Side-chain chemistry at a nanobody interface with a mycobacterial monooxygenase-domain protein

The surface covered by this nanobody centred on an exposed loop of leucine, alanine and proline residues, bordered by strands and helices bearing charged side chains. It belonged to an antibiotic biosynthesis monooxygenase domain-containing protein from Mycobacterium.

Target sequence: MTVIVLLELKFKPDEVGAGRELMGRTLETTRAFEGNLRTDVWVDEDDEAHWIIYEEWESVEHDEAYRAFRAGEGKVTQLPPLLAAPPVKTRYTTTDV

Starting nanobody: EVQLLESGGGLVQPGGSLRLSCAASGFTFSSYIMSWVRQAPGKGPEWVSGIDPEEGDFYYADSVQGRFTISRDNSKNTLYLQMNSLRAEDTAVYYCARHRKEGTLNPNNLSWYDSRGQGTLVTVSS

In silico complex, binder last:
Amino acid sequence: MTVIVLLELKFKPDEVGAGRELMGRTLETTRAFEGNLRTDVWVDEDDEAHWIIYEEWESVEHDEAYRAFRAGEGKVTQLPPLLAAPPVKTRYTTTDV
Amino acid sequence: EVQLLESGGGLVQPGGSLRLSCAASGFTFSSYIMSWVRQAPGKGPEWVSGIDPEEGDFYYADSVQGRFTISRDNSKNTLYLQMNSLRAEDTAVYYCARHRKEGTLNPNNLSWYDSRGQGTLVTVSS
């Protein structure tokens, strides 16, 4: 069952450029990861430092495998210093309406 | 009922140190992102530091990077902030804040926290 993940990021104001470069490389791995159907970046039009990373995964298990990768060997140690707040991750399922 | 109780504030000279604690109850502490937020007299809130659940990462505002250390002890439901090399501009009420776990992500509504304590006052003065 497909799941949607929204990852909310807030970069420090003077680190947006560095954040863009880092995330450009980071999301290449995300998009290539088994079970990733789609990954898009939404930028708040009123705050260029405020991003939503929209991800679609084939299943909860695929999302959890990706999360485990990023907790271990795939950890992006360069990201936390660029952020003005911890990321917030929220997972959704879809429904018929 | 969610409760957050900060302690450890006080009067300290510039260059000194303090350790703040936040006792948490009424929720599964280990599953929440936690932050310290401060508010100086006459100013708006300023995020200071945050910490992921369990074995996650640590985050710091530029103004405190290298001087403050956030930590948590999930077995004691306690959040900590070790503050070193304190400066006059660190004078503020420090709040322990629990991040929201769920909700609608509205790009124009940046409410990151659903709970905070009453705060503990830190005064840095010579």

At the start, binder residues Ile33, Trp47, Tyr59 and His99 surrounded Pro86 of that target loop, while binder Asp57 and Asp62 formed salt bridges with target Lys75 and Lys12, respectively. Every structure and effect on binding described here was predicted by computation, not measured. Each mutant was compared with its parent, the best design up to that point.

1. P107L replaced a CDR3 proline that had no stable contact with the target. The predicted effect was negative, and the parent was kept. The mutant could not be placed reliably on the target, so contacts offered no explanation.

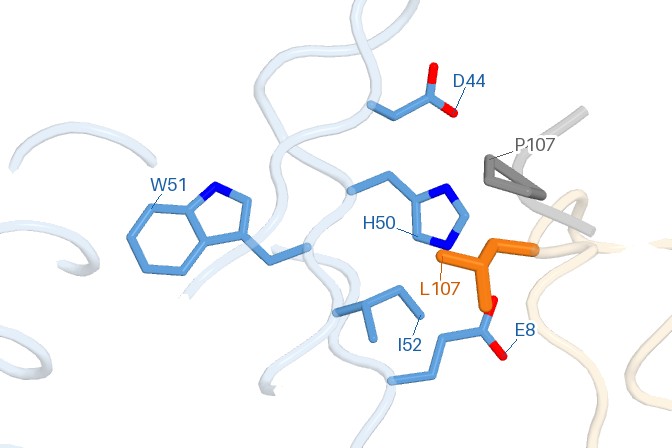
P107L is laid onto the parent's pose, with the old side chain in gray, the new one in orange, and target Glu8, Asp44, His50, Trp51 and Ile52 in blue. The close-ups each come from a single predicted structure, whose polar contacts are dashed; the discussion ignores those that don't recur across predictions.

2. F58G removed a CDR2 ring that only grazed target Pro80. Predicted binding was stronger, and this mutant became the parent. Gly58 remained marginal to the interface, but binder Ile33 gained contact with target Val88. Losing the bulky ring may have let the neighbouring loops settle differently.

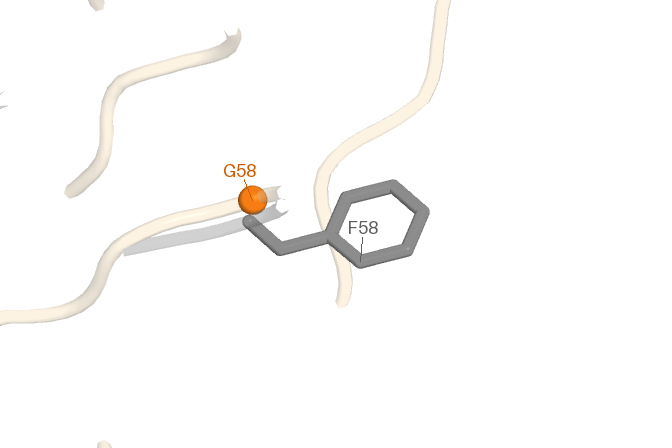
The binder's F58G substitution is shown close up.

3. D57E lengthened the CDR2 acid that paired with target Lys75 and rested against target Pro80. Predicted binding was essentially unchanged, and the parent stayed. Glu57 made both of the same contacts, so the extra methylene apparently added little.

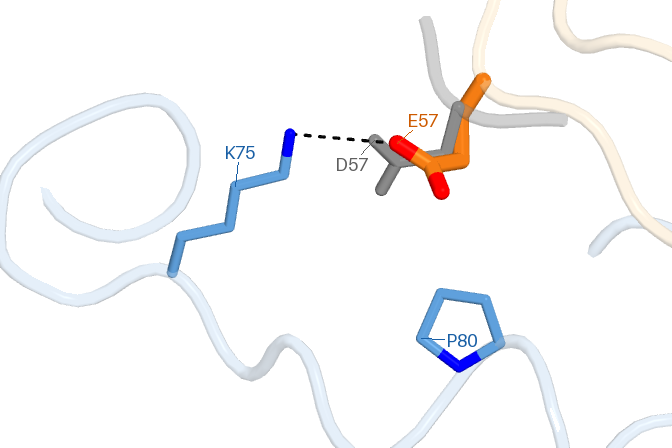
D57E is shown with target Lys75 and Pro80.

4. G103P altered a CDR3 glycine in faint contact with target Glu8. The mutant came out far behind in the prediction and was dropped. No dependable binding pose emerged. Proline restricts the backbone and may have excluded a loop shape that glycine allowed.

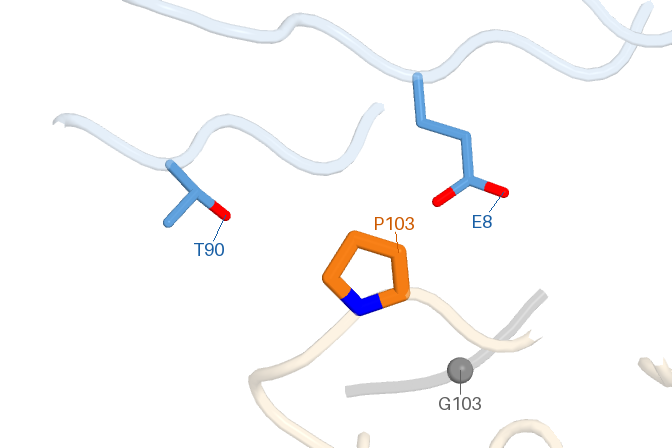
G103P is overlaid on the parent's pose near target Glu8 and Thr90.

5. W112A cut back a CDR3 tryptophan that by now only brushed target Val88. The substitution was predicted to strengthen binding and was carried forward. Ala112 had no lasting target contact, and binder Leu105 lost a backbone hydrogen bond to target Glu8. These contacts did not explain the gain, though the large ring was evidently dispensable.

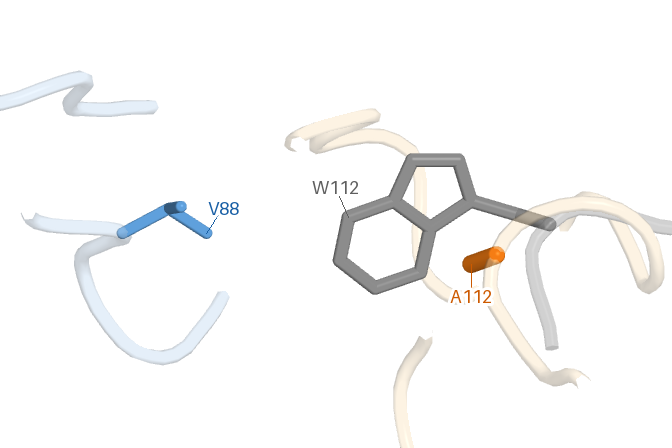
W112A appears beside target Val88.

6. H99Q exchanged the CDR3 histidine that lay against target Pro86. Predicted binding was reduced, so the histidine stayed. Gln99 only skimmed target Pro86 and Val88, suggesting that a flat ring covered the proline better than a flexible amide did.

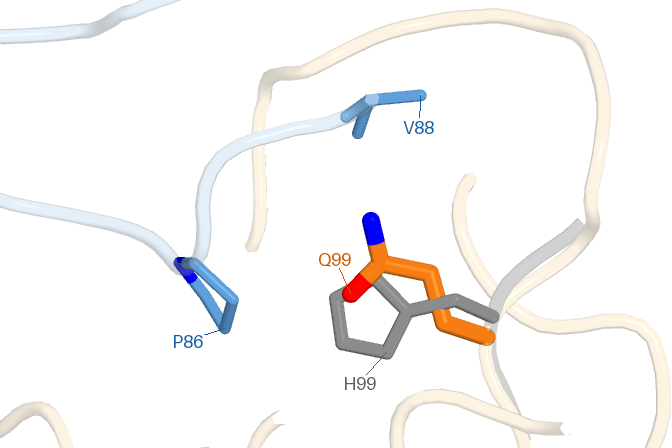
H99Q is shown with target Pro86 and Val88.

7. D57S and P107L came together. Binder Asp57 paired with target Lys75 and touched target Pro80, while binder Pro107 now rested on target Ala85. The predicted effect was positive, and both were retained. Ser57 lost the salt bridge but kept the Pro80 contact, and Leu107 still met Ala85. Neither substitution could be credited alone. P107L had been unfavourable in mutant 1, so its effect may have depended on the surrounding residues, or D57S may have outweighed it.

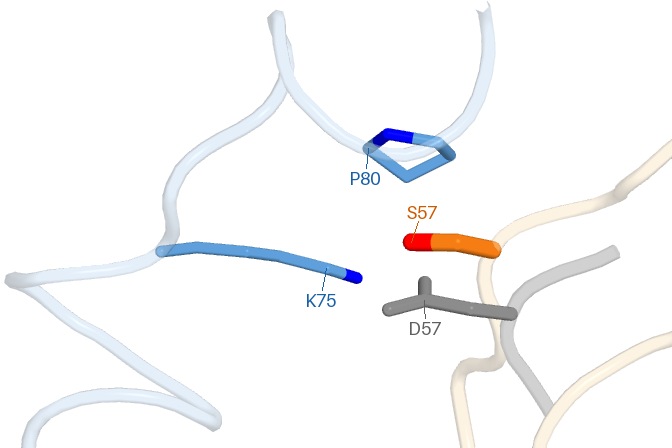
D57S appears with target Lys75 and Pro80.

8. Y59L and L105D changed a CDR2 tyrosine spanning target Pro80, Leu83, Ala85, Pro86 and Pro87, and a CDR3 leucine lying against target Glu8, Lys10 and Val88. Predicted binding was much weaker, and the pair was discarded. The mutant had no well-defined position on the target. Leucine may have covered the loop poorly, and aspartate may have been repelled by Glu8, but the two effects were not separated.

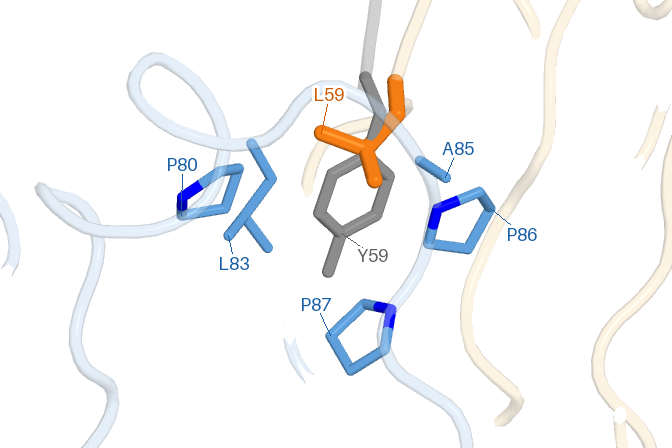
Y59L is shown with target Pro80, Leu83, Ala85, Pro86 and Pro87.

9. G56N added a side chain at a CDR2 position that scarcely reached target Lys75. This mutant came out ahead in the prediction and became the parent. Asn56 made no persistent contact itself, but binder Glu54 gained a salt bridge to target Lys89, and binder Glu55 settled against target Arg70 and Ala71. The benefit was probably indirect, through the shape of CDR2.

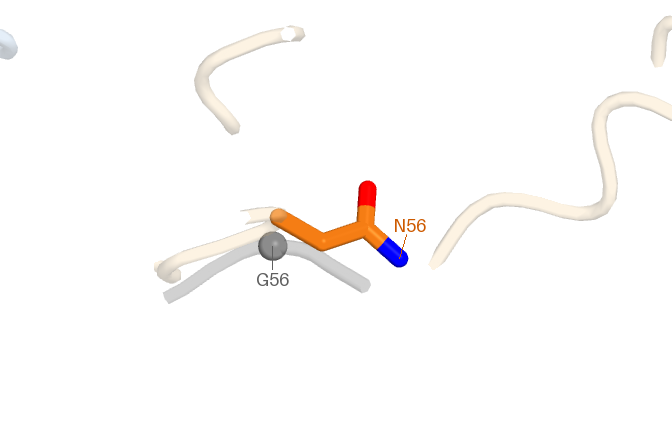
The binder's G56N substitution is seen at close range.

10. F29L and L107F changed a CDR1 phenylalanine with no regular target contact and the CDR3 leucine on target Ala85. The predicted effect was strongly negative, and neither was kept. Phe107 reached target Ala85, Pro86 and Val88, but binder Glu55 left target Arg70 and Ala71, and binder Tyr60 lost its backbone hydrogen bond to target Lys12. The larger ring may have shifted the nanobody, or F29L may have disturbed its internal packing.

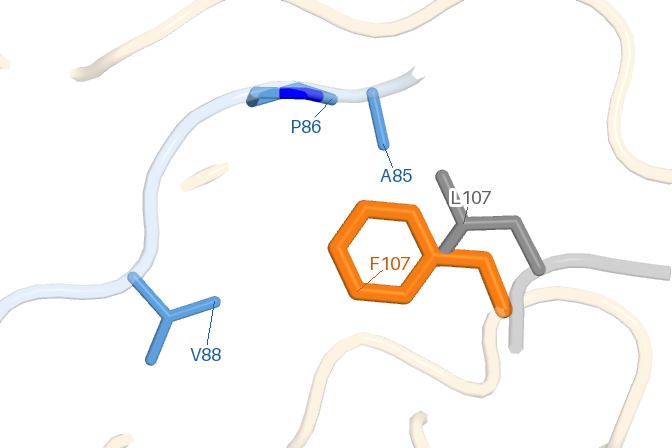
L107F is drawn with target Ala85, Pro86 and Val88.

11. Y59F removed the hydroxyl from the tyrosine spanning the target's proline-rich patch, and E102R reversed the charge of a CDR3 residue that grazed target Val88. Predicted binding was improved, and both passed into the parent. Phe59 kept the tyrosine's contacts, while Arg102 lightly touched target Thr90 and Tyr92. Binder Leu105 gained target Ala85, and binder Glu54 went from a salt bridge to simple packing with target Lys89. Binder Ser57 lost target Pro80, and binder Gln65 lost a hydrogen bond to target Lys12. The hydroxyl seemed unnecessary, but these mixed changes left the source of the gain unclear.

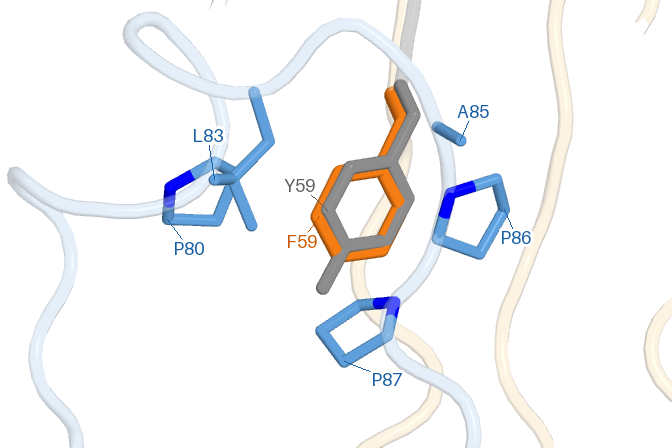
Y59F appears with target Pro80, Leu83, Ala85, Pro86 and Pro87.

12. R102L replaced the arginine at the edge of target Thr90 and Tyr92. It was predicted to weaken binding greatly and was set aside. Leu102 made no stable contact, and binder Glu54, Glu55 and Leu105 lost their packing with target Lys89, Ala71 and Ala85, respectively. Arginine's reach or charge may have helped position the binder despite its slight direct contact.

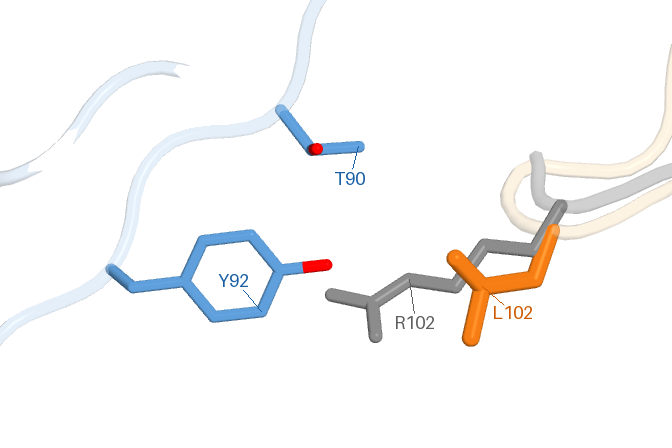
R102L is shown beside target Thr90 and Tyr92.

13. I33V shortened the CDR1 isoleucine that bridged target Pro86 and Val88. Predicted binding was weaker, and the parent stood. Val33 held Pro86 but not Val88, so the missing carbon probably supplied useful reach. Elsewhere, binder Leu105 traded target Ala85 for Val88, binder Ser57 regained target Pro80, and binder Glu54 lost target Lys89.

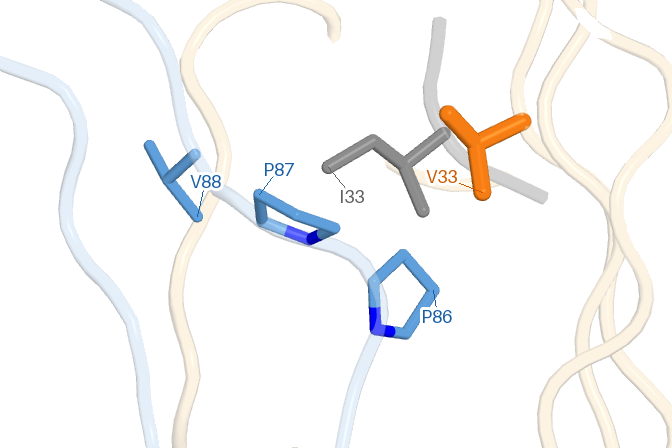
I33V is drawn with target Pro86, Pro87 and Val88.

14. D52Y and E55V replaced two CDR2 acids. Asp52 only brushed target Pro86, whereas Glu55 lay against target Arg70 and Ala71 and made a backbone hydrogen bond to target Lys75. The mutant came out far behind in the prediction and was not kept. Tyr52 covered target Pro86 and Pro87 and hydrogen-bonded to the latter's backbone, but Val55 was disengaged. Binder Glu54 lost target Lys89, and binder Leu105 again traded target Ala85 for Val88. Losing the helix contacts may have outweighed the tyrosine's additions, or its bulk may itself have displaced CDR2.

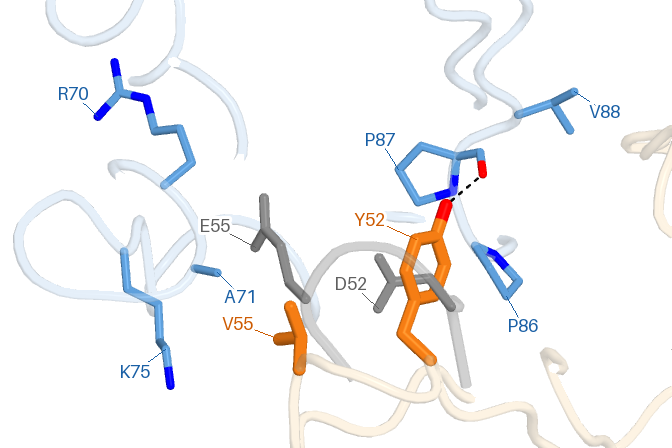
D52Y and E55V are shown with target Arg70, Ala71, Lys75, Pro86, Pro87 and Val88.

15. F59I put a branched side chain in place of the ring covering target Pro80, Leu83, Ala85, Pro86 and Pro87. The predicted effect was negative, so phenylalanine remained. Ile59 no longer reached Pro87, and binder Glu54 and Glu55 lost their packing with target Lys89, Arg70 and Ala71. A broad ring probably spanned this patch better.

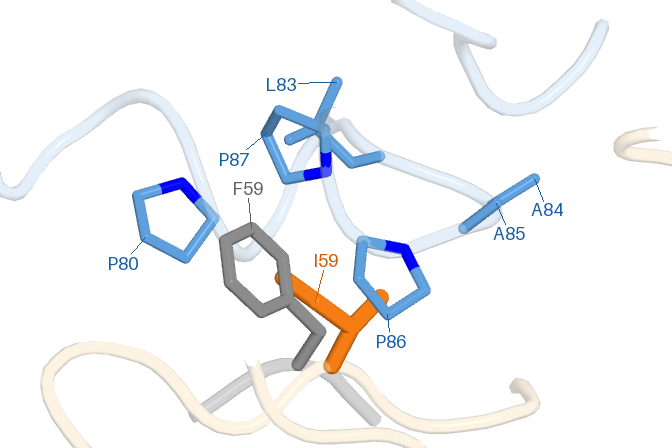
F59I appears with target Pro80 and the stretch from Leu83 to Pro87.

16. G50L and K101R changed a CDR2 glycine just touching target Pro86 and a CDR3 lysine just touching target Val88. Predicted binding was sharply reduced, and the parent was retained. The complex could not be modelled with confidence. Leucine may have crowded the space around Pro86, although a contribution from K101R could not be excluded.

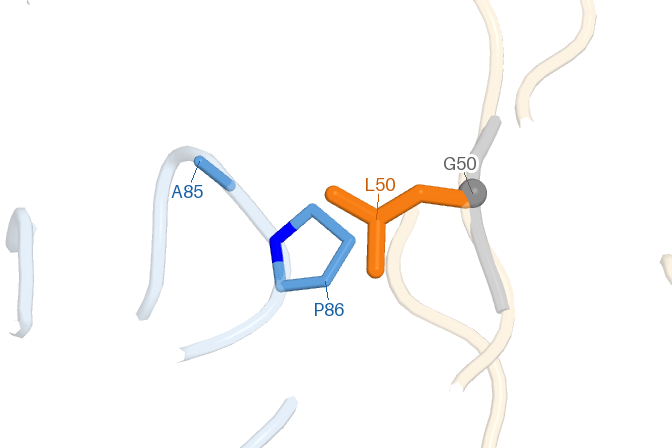
G50L is laid onto the parent's pose beside target Ala85 and Pro86.

The best design overall was mutant 11, which carried G56N, D57S, F58G, Y59F, E102R, P107L and W112A. Its predicted binding was much stronger than that of the starting nanobody, and its interface was modelled with confidence.

Final nanobody: EVQLLESGGGLVQPGGSLRLSCAASGFTFSSYIMSWVRQAPGKGPEWVSGIDPEENSGFYADSVQGRFTISRDNSKNTLYLQMNSLRAEDTAVYYCARHRKRGTLNLNNLSAYDSRGQGTLVTVSS

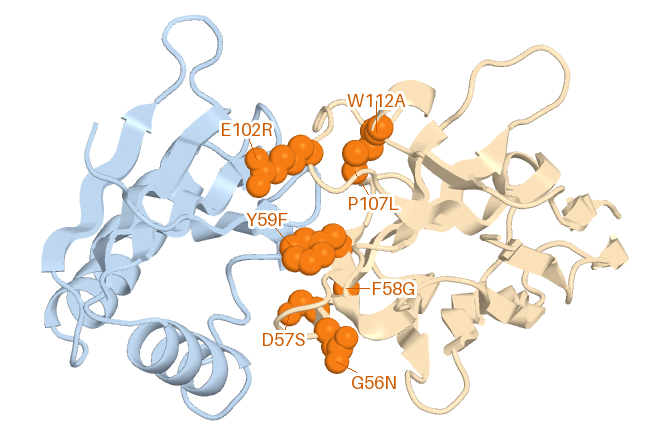
The whole final complex is shown with the target in pale blue, the binder in pale orange, and side chains that differ from the start as orange spheres.

The predictions favoured a close, mostly nonpolar fit around the target's proline-rich loop. On the binder, this meant an aromatic ring at 59, isoleucine over valine at 33, and histidine over glutamine at 99. Binder Trp47, Leu105 and Leu107 completed the cover over target Ala84 and Ala85.

Around that centre, the favoured design was polar. Binder Glu54 met target Lys89, binder Glu55 met target Arg70, Ala71 and Lys75, and arginine was strongly preferred to leucine at binder position 102. Binder Tyr60 and Asp62 held target Lys12, and binder Asn106 held target Lys10, though these positions were never varied. Neither a salt bridge from position 57 nor large rings at 58 and 112 were needed.

The predictions argued against an aliphatic residue at 59 and proline at 103. Bulky additions at 50, 52 and 107, valine at 55 and aspartate at 105 also deserved caution, although each appeared only alongside another substitution. Extra contacts at one position did not improve predicted binding when they came with losses around the rim of the interface.